# A minibinder at the surface of a Trm112 family protein

Our target was a Trm112 family protein from Bacteroidota: MRYETIEKLCCPFDKADLNLRAITVAEKNVIEGLLICQKCNRVYIIVSGIPIMNPDEYRDFKLEQAMMDKWNTYLQEKGEAPLLIMEDIEKCTNELA

Our starting design was a 63-residue minibinder: SSKERASEEQFFLLLAILKDAIKEMKENGDSEEKIKLVITSFKNGPKFYGENAEKAFEEFLKQ

Here is the predicted structure of the unmutated complex.
């Protein structure tokens, strides 16, 4: 996903703008990352350059959790800064309750 | 109104991104299992966005 593409995307729940947290970047493309709603703090993941922008009732949180667990392990083994993907998703869900 | 949601245009953009990414995943030697999981993540999204999004996704799956 190119950086300029985020300007064309919005939170599917409230159409607010999204903040990008790039985790893996290759040649100006975000390969892995987070898109965080500026209004509701919902977290959407980018996997293999693809943003998964589904509303809660259509999301497979178990699938997304498994992907994020692999990323956290991989990044920590490489000595990179820890990701807050799982914590950010849990915080977002709790704040929306 | 109070339930404004992303339009079908956002889904068409997401689908275009998906198509390009799958091409890249195949070129990078990513597993078919990973590719199928990513496509599966889109499976229910079209129902949210609308009927035209559903038709576009079905046509994509048949390619």
């Amino acid at each position: 996903m190119r950086y300029e593409t985020i300007e064309k995307l919005c939170c599917p729940f409230d159409k607010a703008d999204l903040n990008l947290r790039a985790i893996t970047v290759a040649e100006k493309n975000v390969i892995e990352g987070l898109l965080i709603c500026q209004k509701c703090n919902r977290v959407y993941i980018i996997v293999s350059g693809i943003p998964i922008m589904n509303p809660d009732e259509y999301r497979d949180f178990k699938l997304e959790q498994a992907m994020m667990d692999k990323w956290n392990t991989y990044l920590q083994e490489k000595g990179e800064a820890p990701l807050l993907i799982m914590e950010d998703i849990e915080k977002c869900t709790n704040e929306l309750a | 109104s109070s339930k404004e949601r992303a339009s079908e245009e956002q889904f068409f953009l997401l689908l275009a991104i998906l198509k390009d990414a799958i091409k890249e995943m195949k070129e990078n030697g990513d597993s078919e299992e990973k590719i199928k999981l990513v496509i599966t993540s889109f499976k229910n999204g079209p129902k949210f966005y609308g009927e035209n999004a559903e038709k576009a996704f079905e046509e994509f799956l048949k390619q």

Let me walk you around the site. The binder's helix 1 lay across target Leu9, Ile50, Pro51 and Met53, a hydrophobic patch. Helix 2 reached target Ile52, Asn54, Tyr58 and Leu63, while the N-terminal loop sat beside target Pro12 and Lys15.

All structures and binding effects here were predicted, so experiments might tell a different story. Every mutation was in the binder, and each mutant was built on, and compared with, the best design so far, which I'll call the incumbent.

## The two helices and target Ile50

We began with p.Ala21Asp, p.Ser41Asn, p.Gly45Ser and p.Tyr49Glu. Ala21 had touched target Ile50, Ser41 and Gly45 had adjoined target Asn54, and Tyr49 had hydrogen-bonded to the backbone of target Met53.

In terms of predicted binding, this was a large step backward. No reliable pose emerged, perhaps because two new carboxylates faced a largely nonpolar surface.

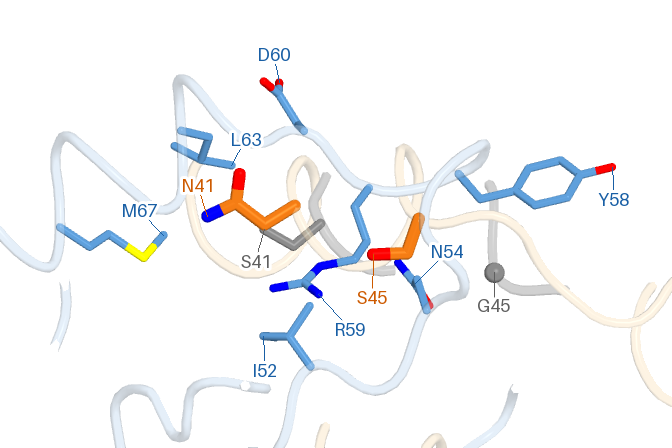
Mutations p.Ser41Asn and p.Gly45Ser, overlaid on the earlier pose near target Ile52 and Asn54, with old side chains gray, new ones orange and target residues blue. Each close-up shows one of several predicted models, with close polar atoms joined by dashes; only those that persist from model to model count as bonds in the text.

Next came p.Glu4Phe, p.Leu18Ala, p.Ala21Gly and p.Asn44Arg. Glu4 had rested on target Lys15, Leu18 and Ala21 on target Ile50, and Asn44 on target Tyr58.

The computed verdict: probably a better binder, and our new incumbent. Phe4 only grazed the target, Ala18 and Arg44 kept their predecessors' partners, and binder Lys34 gained target Val47. Smaller residues may have let helix 1 settle differently, though no mutation was isolated.

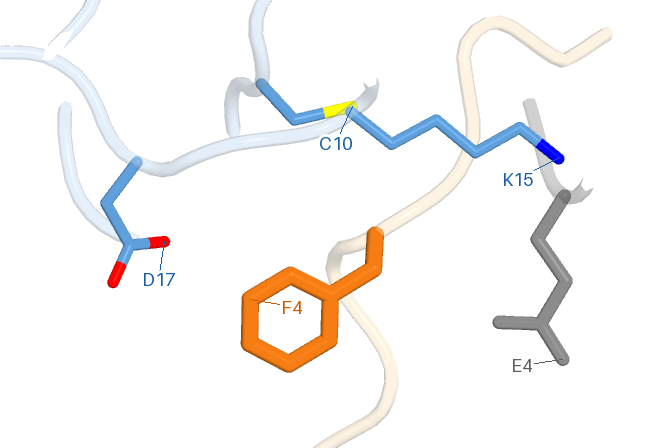
Mutation p.Glu4Phe near target Cys10, Lys15 and Asp17, with the old binder overlaid on the new pose.

Then we had p.Leu37Phe and p.Lys47Glu. Leu37 had leaned on target Leu63, and Lys47 had brushed target Tyr58.

All told, this mutant was predicted to bind about equally well, so the incumbent stayed. Phe37 additionally reached target Ile45, Val47, Glu64 and Met67, and Glu47 settled against target Tyr58. Notice that broader contact brought no evident gain.

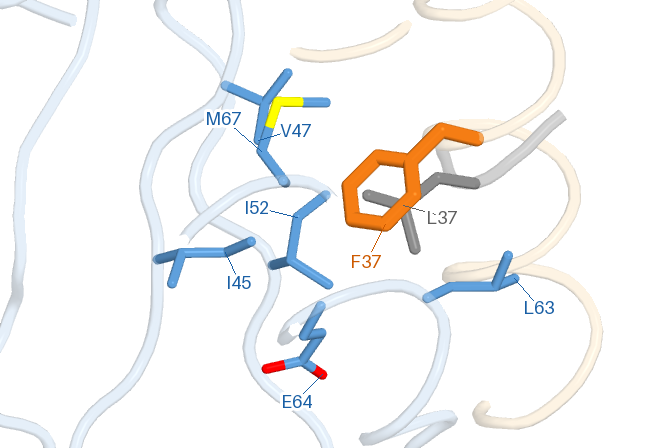
Mutation p.Leu37Phe among target Ile45, Val47, Leu63 and Met67.

Now consider p.Leu13Phe, p.Val38Tyr, p.Phe42Tyr and p.Arg44Glu. Leu13 had contacted target Lys8 and Leu9, Val38 and Phe42 target Ile50, and Arg44 target Tyr58.

Set against this mutant, the incumbent remained the better predicted binder. The mutant could not be placed with confidence; possibly two tyrosines crowded target Ile50.

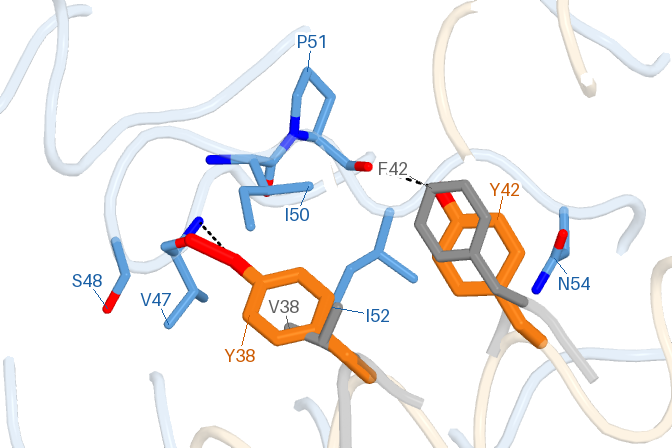
Mutations p.Val38Tyr and p.Phe42Tyr around target Ile50 and Ile52.

## From target Leu9 across to Val47 and Leu63

Another mutant combined p.Gln10Val, p.Leu13Tyr and p.Lys34Ile. Gln10 had hydrogen-bonded to the backbone of target Cys10, Leu13 had met target Lys8 and Leu9, and Lys34 target Val47 and Met67.

For predicted binding, this was a major setback, with no dependable pose. Valine and isoleucine branch close to the backbone and may have suited these helical positions poorly.

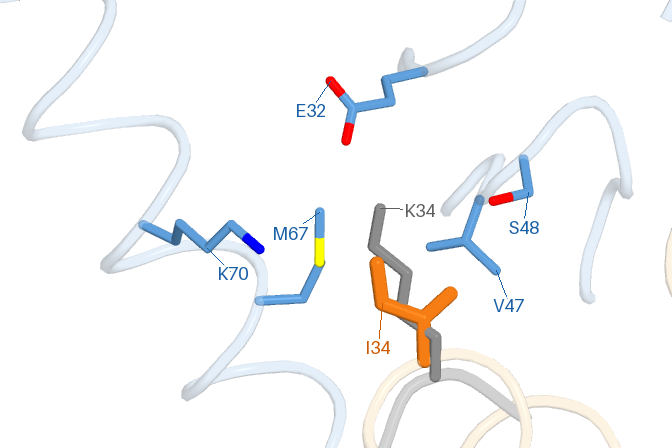
Mutation p.Lys34Ile near target Glu32, Val47 and Met67.

We moved to p.Leu14Ile, p.Phe42Met and p.Lys47Tyr. Leu14 had nestled among target Leu9, Pro51 and Met53, Phe42 had met target Ile50, and Lys47 had skimmed target Tyr58.

The prediction: probably a worse binder. Ile14 lost target Pro51, Met42 made only glancing contacts, and Tyr47 found no lasting partner. Looser hydrophobic packing seemed the likely cost.

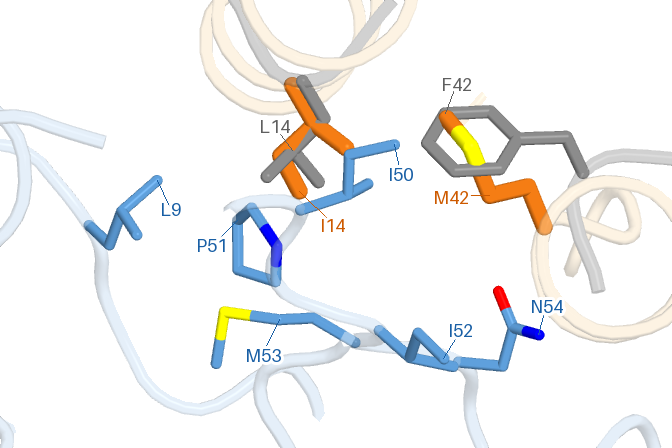
Mutations p.Leu14Ile and p.Phe42Met beside target Leu9, Ile50, Pro51 and Met53.

What about p.Arg5Ser with p.Leu37Lys? Arg5 had lightly touched target Cys10 and Lys15, while Leu37 had rested against target Leu63.

Altogether, the pair was predicted to bind more weakly. Ser5 disengaged, Lys37 hardly reached target Leu63, and the pose shifted, separating binder Ile17 from target Ile50. A charge at position 37 may have suited its greasy surroundings poorly.

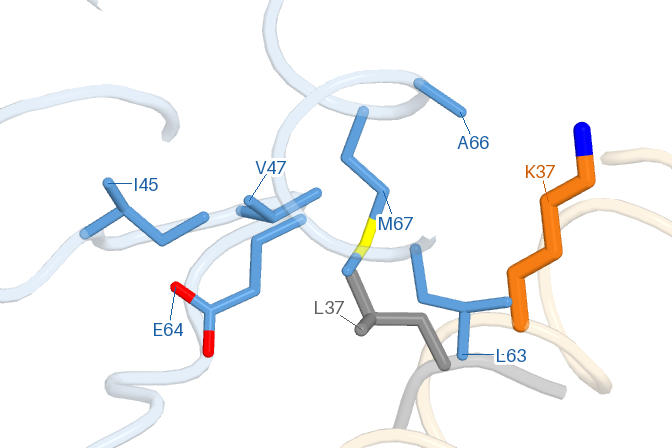
Mutation p.Leu37Lys near target Val47, Leu63 and Met67.

Then came p.Gly21Phe and p.Phe48Met. Gly21 had scarcely met target Ile50, whereas Phe48 had lain against target Pro12, Pro55 and Tyr58.

Adopting these would have meant a weaker predicted binder, with an uncertain pose. Position 21 may have lacked room for a ring, or position 48 may have needed one, since aromatic faces pack well against proline.

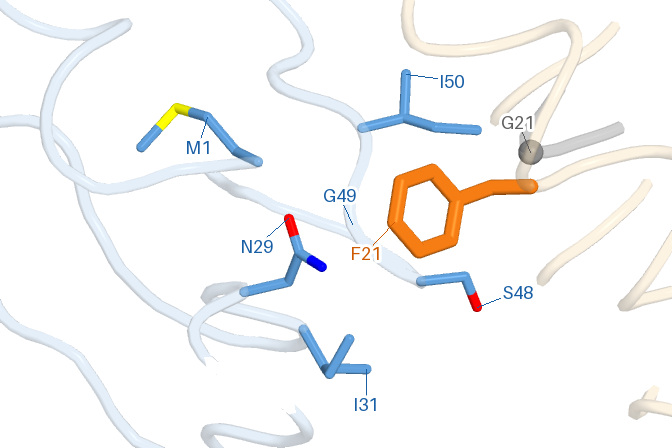
Mutation p.Gly21Phe near target Ser48, Gly49 and Ile50.

## Helix 1 over target Leu9 and Pro51

The next mutant carried p.Gln10Arg, p.Ala18Ile, p.Ile22Val and p.Phe42Ser. Gln10 had engaged target Leu9 and Cys10; the other three had bordered target Ile50, Ile22 only faintly.

In modelled binding, this fell far behind the incumbent. No trustworthy pose remained, but replacing phenylalanine with small, polar serine plausibly uncovered part of the hydrophobic patch.

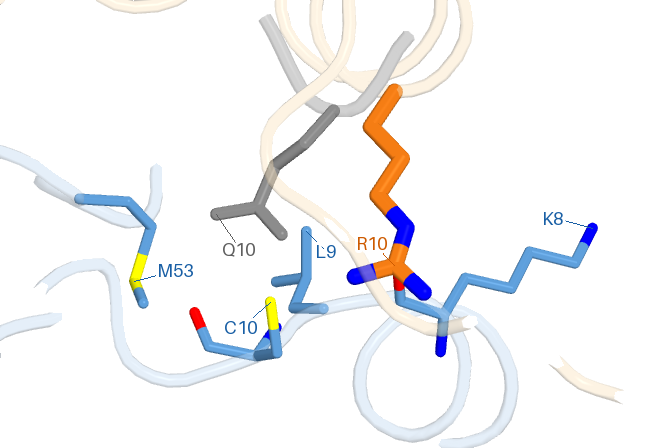
Mutation p.Gln10Arg beside target Lys8, Leu9 and Cys10.

Take p.Lys3Gln, p.Phe4Gln and p.Leu14Ile. Lys3 had grazed target Glu7 and Lys8, and Phe4 target Cys10, Lys15 and Asp17. Leu14 had contacted target Leu9, Pro51 and Met53.

The computed assessment: probably a poorer binder. Gln3 reached target Lys15, Gln4 held nothing steadily, and binder Phe48 lost target Pro12. Ile14 kept all of leucine's partners this time, so the contacts offered no clear culprit.

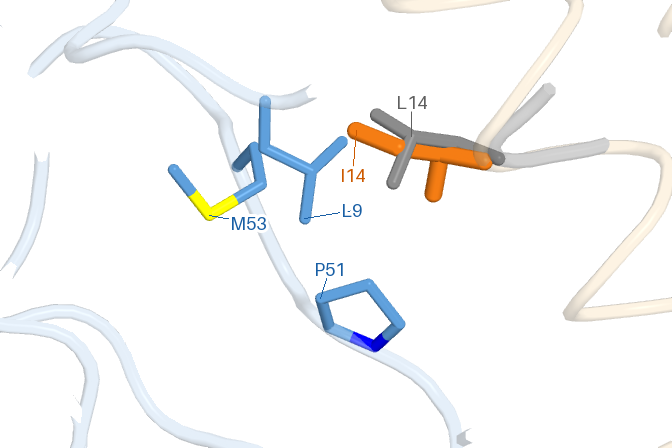
Mutation p.Leu14Ile among target Leu9, Pro51 and Met53.

After that came p.Arg5Met, p.Leu14Ser, p.Phe42Trp and p.Phe48Leu. Arg5 had been marginal, but Leu14 and Phe42 had covered the target's hydrophobic patch, and Phe48 had met target Pro12, Pro55 and Tyr58.

Overall, this mutant was expected to bind far more weakly. It found no convincing pose, perhaps because three packing residues changed shape at once.

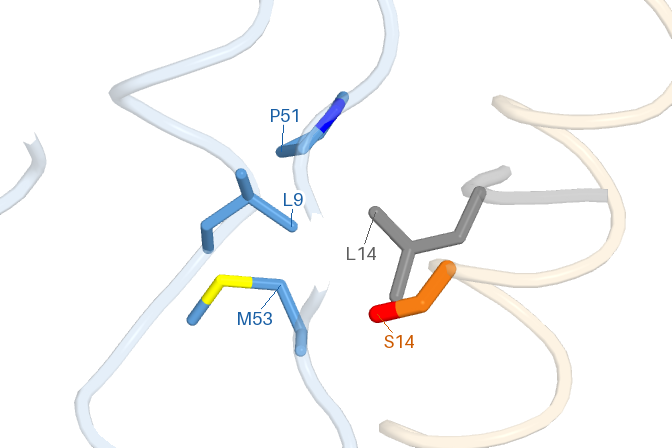
Mutation p.Leu14Ser facing target Leu9, Pro51 and Met53.

We turned to p.Phe4Met, p.Ile17Leu and p.Arg44Asn. Phe4 had hovered by target Lys15, Ile17 had covered target Ile50 and Pro51, and Arg44 had touched target Tyr58.

Had these gone ahead, the incumbent would have been roughly matched in predicted binding; it stayed. Met4 had no stable contact, Leu17 retained target Pro51, and Asn44 retained target Tyr58, which apparently sufficed.

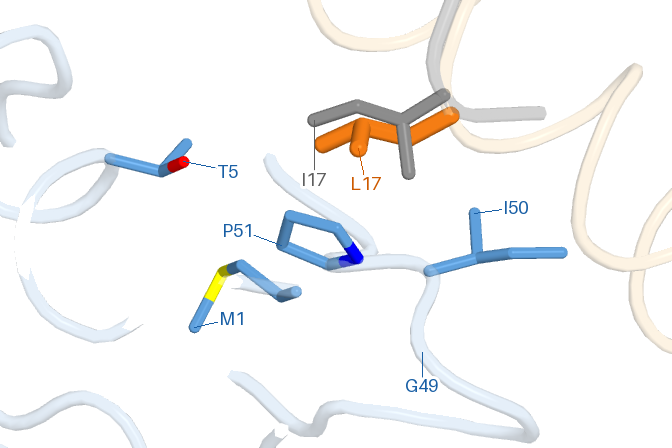
Mutation p.Ile17Leu near target Thr5, Ile50 and Pro51.

Next were p.Gln10Met, p.Phe11Tyr and p.Leu61Glu. Only Gln10 had made steady contact, touching target Leu9 and hydrogen-bonding to the backbone of target Cys10.

In terms of predicted binding, this was a large improvement, and all three were carried forward. Met10 kept target Leu9 without the hydrogen bond, while Tyr11 and Glu61 remained unengaged. Elsewhere, binder Lys3 gained a salt bridge to target Asp17, and binder Phe4 formed a backbone-to-backbone hydrogen bond with target Lys8. Flexible, nonpolar methionine may have suited target Leu9 and let the loop dock, though its companions could have contributed.

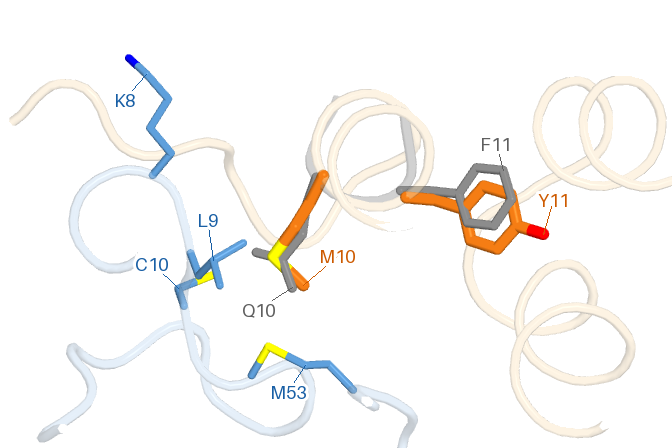
Mutations p.Gln10Met and p.Phe11Tyr near target Lys8, Leu9, Cys10 and Met53.

## Helix 2 along target Tyr58 and Leu63

Here the mutations were p.Arg44Ser and p.Gly45Asp. Arg44 had lain against target Tyr58, and Gly45 had just reached target Asn54.

The model's reading: probably a much worse binder. Ser44 lost contact and Asp45 took up target Tyr58, while binder Lys47 lost that ring and binder Ile17 lost target Ile50. Putting a charged side chain in glycine's place may have disturbed how the helices sat.

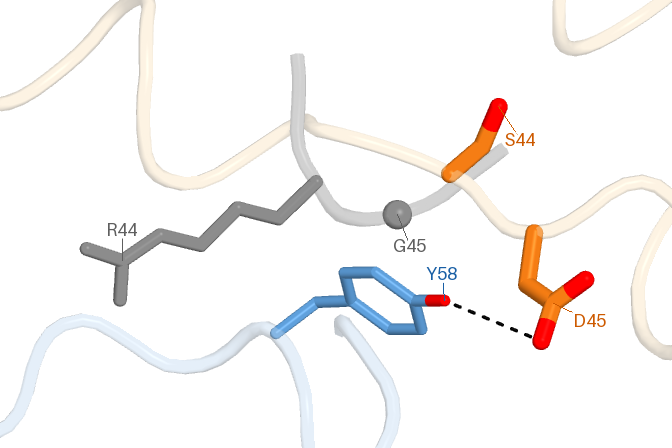
Mutations p.Arg44Ser and p.Gly45Asp beside target Tyr58, with the old binder overlaid on the new pose.

Then we had p.Ile17Ser, p.Leu37Thr and p.Phe48Leu. Ile17 had contacted target Ile50 and Pro51, Leu37 target Leu63, and Phe48 target Pro12, Pro55 and Tyr58.

All told, predicted binding was far weaker, and the pose was unresolved. Shrinking three separate hydrophobic contacts probably removed too much buried surface.

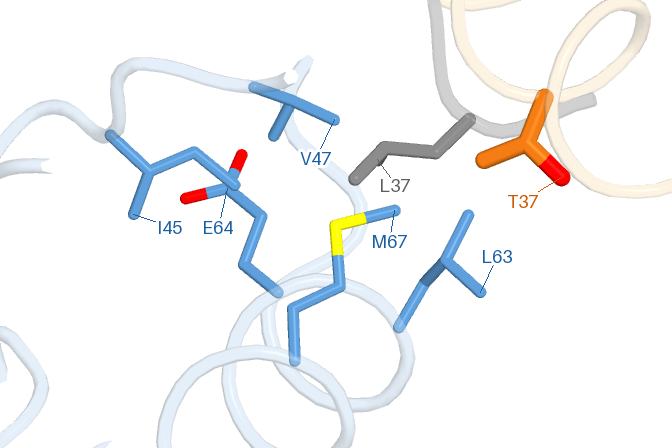
Mutation p.Leu37Thr near target Ile45, Val47 and Leu63.

## The N-terminal loop and helix 1

Consider p.Phe4Glu with the reversion p.Met10Gln. Phe4 had held target Lys8 through packing and a backbone hydrogen bond, and Met10 had touched target Leu9.

Head to head, the incumbent was the better predicted binder. Gln10 recovered its bond to target Cys10, but Glu4 let go and binder Lys3 lost its salt bridge. That suggested the docked loop was worth more than the restored bond.

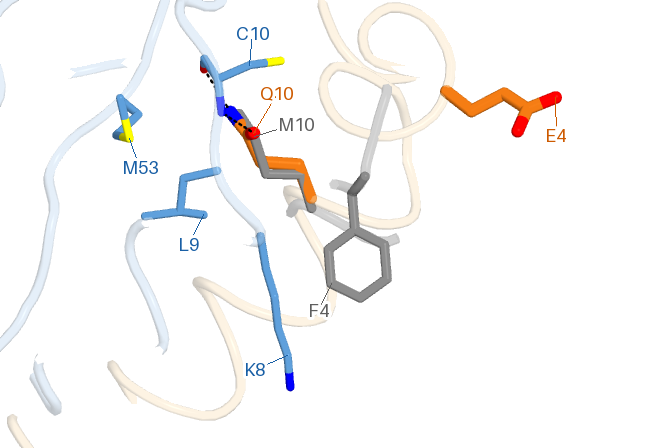
Mutations p.Met10Gln and p.Phe4Glu beside target Lys8, Leu9 and Cys10.

What of p.Ser2Asp and p.Leu14Glu? Ser2 had brushed target Lys8, and Leu14 had sat among target Leu9, Pro51 and Met53.

For predicted binding, this was neither gain nor loss, and the incumbent stayed. Asp2 remained peripheral. Glu14 lay against target Met53 and hydrogen-bonded to its backbone, while binder Arg5 formed a salt bridge with target Asp17. Those polar contacts may have offset the lost packing.

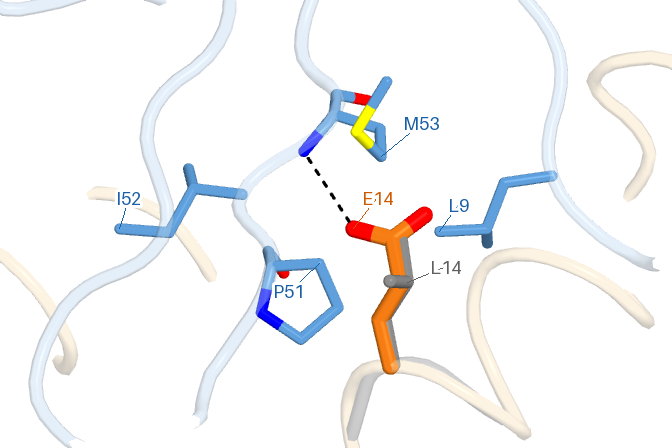
Mutation p.Leu14Glu among target Leu9, Pro51 and Met53.

Another mutant joined p.Lys3Ala, p.Met10Ala and p.Lys34Met. Lys3 had bonded to target Asp17 and the backbone of target Glu7, Met10 had touched target Leu9, and Lys34 target Met67.

The computed verdict: probably a far worse binder. Neither alanine held the target, and binder Phe4 lost its backbone bond, although Met34 added target Val47. Loosening the loop again seemed a likely cause.

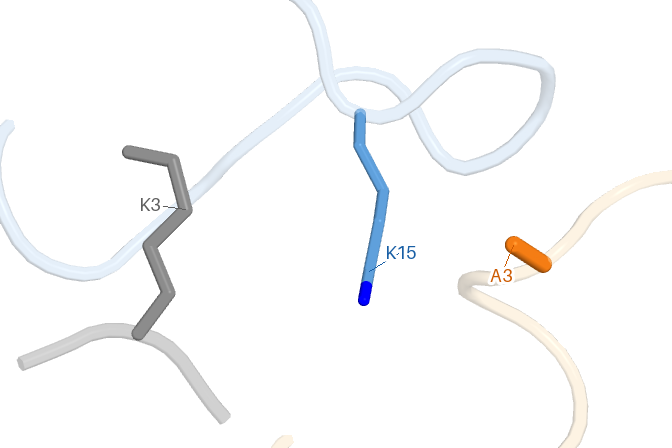
Mutation p.Lys3Ala near target Lys15, with the old binder overlaid on the new pose.

Now take p.Leu13Phe with p.Thr40Ile. Leu13 had rested on target Lys8, while Thr40 had lacked a steady partner.

Taken together, these were predicted to bind more strongly, and both were kept. Phe13 spanned target Thr5, Lys8 and Leu9; Ile40 grazed target Leu63, which binder Lys36 now contacted. The broader ring plausibly helped, and its earlier poor showing may have reflected different companions, but it was never tested alone.

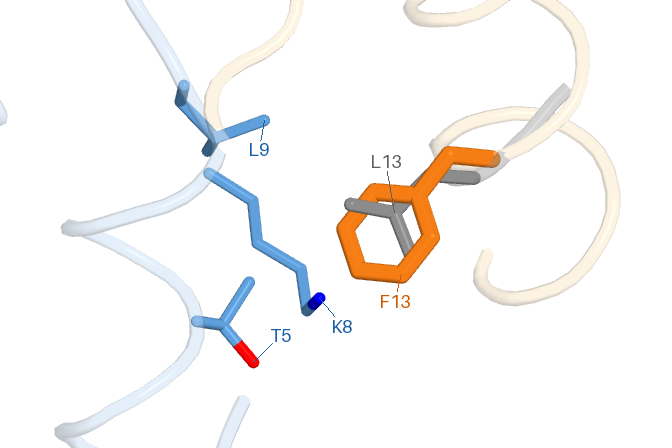
Mutation p.Leu13Phe against target Thr5, Lys8 and Leu9.

## The whole interface

That mutant was the best design overall, predicted to bind far better than the start: SSKFRASEEMYFFLLAIAKDGIKEMKENGDSEEKIKLVIISFKRGPKFYGENAEKAFEEFEKQ

It carried p.Glu4Phe, p.Gln10Met, p.Phe11Tyr, p.Leu13Phe, p.Leu18Ala, p.Ala21Gly, p.Thr40Ile, p.Asn44Arg and p.Leu61Glu, and its interface was modelled with confidence.

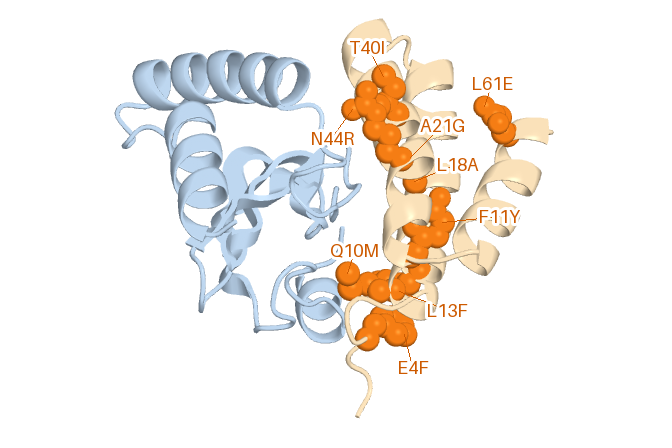
The final complex, with the target pale blue, the binder pale orange and side chains that differ from the start as orange spheres.

So what did this target want? The predictions favored nonpolar cover over target Leu9, Ile50, Pro51 and Met53, supplied by binder Met10, Phe13, Leu14, Ile17, Val38 and Phe42, with small residues at 18 and 21. They favored leucine or phenylalanine at binder position 37, an aromatic ring at 48, and a loop anchored by binder Lys3 and Phe4 to target Asp17 and Lys8.

They disfavored combinations that put small polar residues at packing positions, bulk at 21, or charge at 37 or 45, although glutamate with a backbone partner was tolerated at 14. Since mutations always arrived in groups, take each preference as an inference.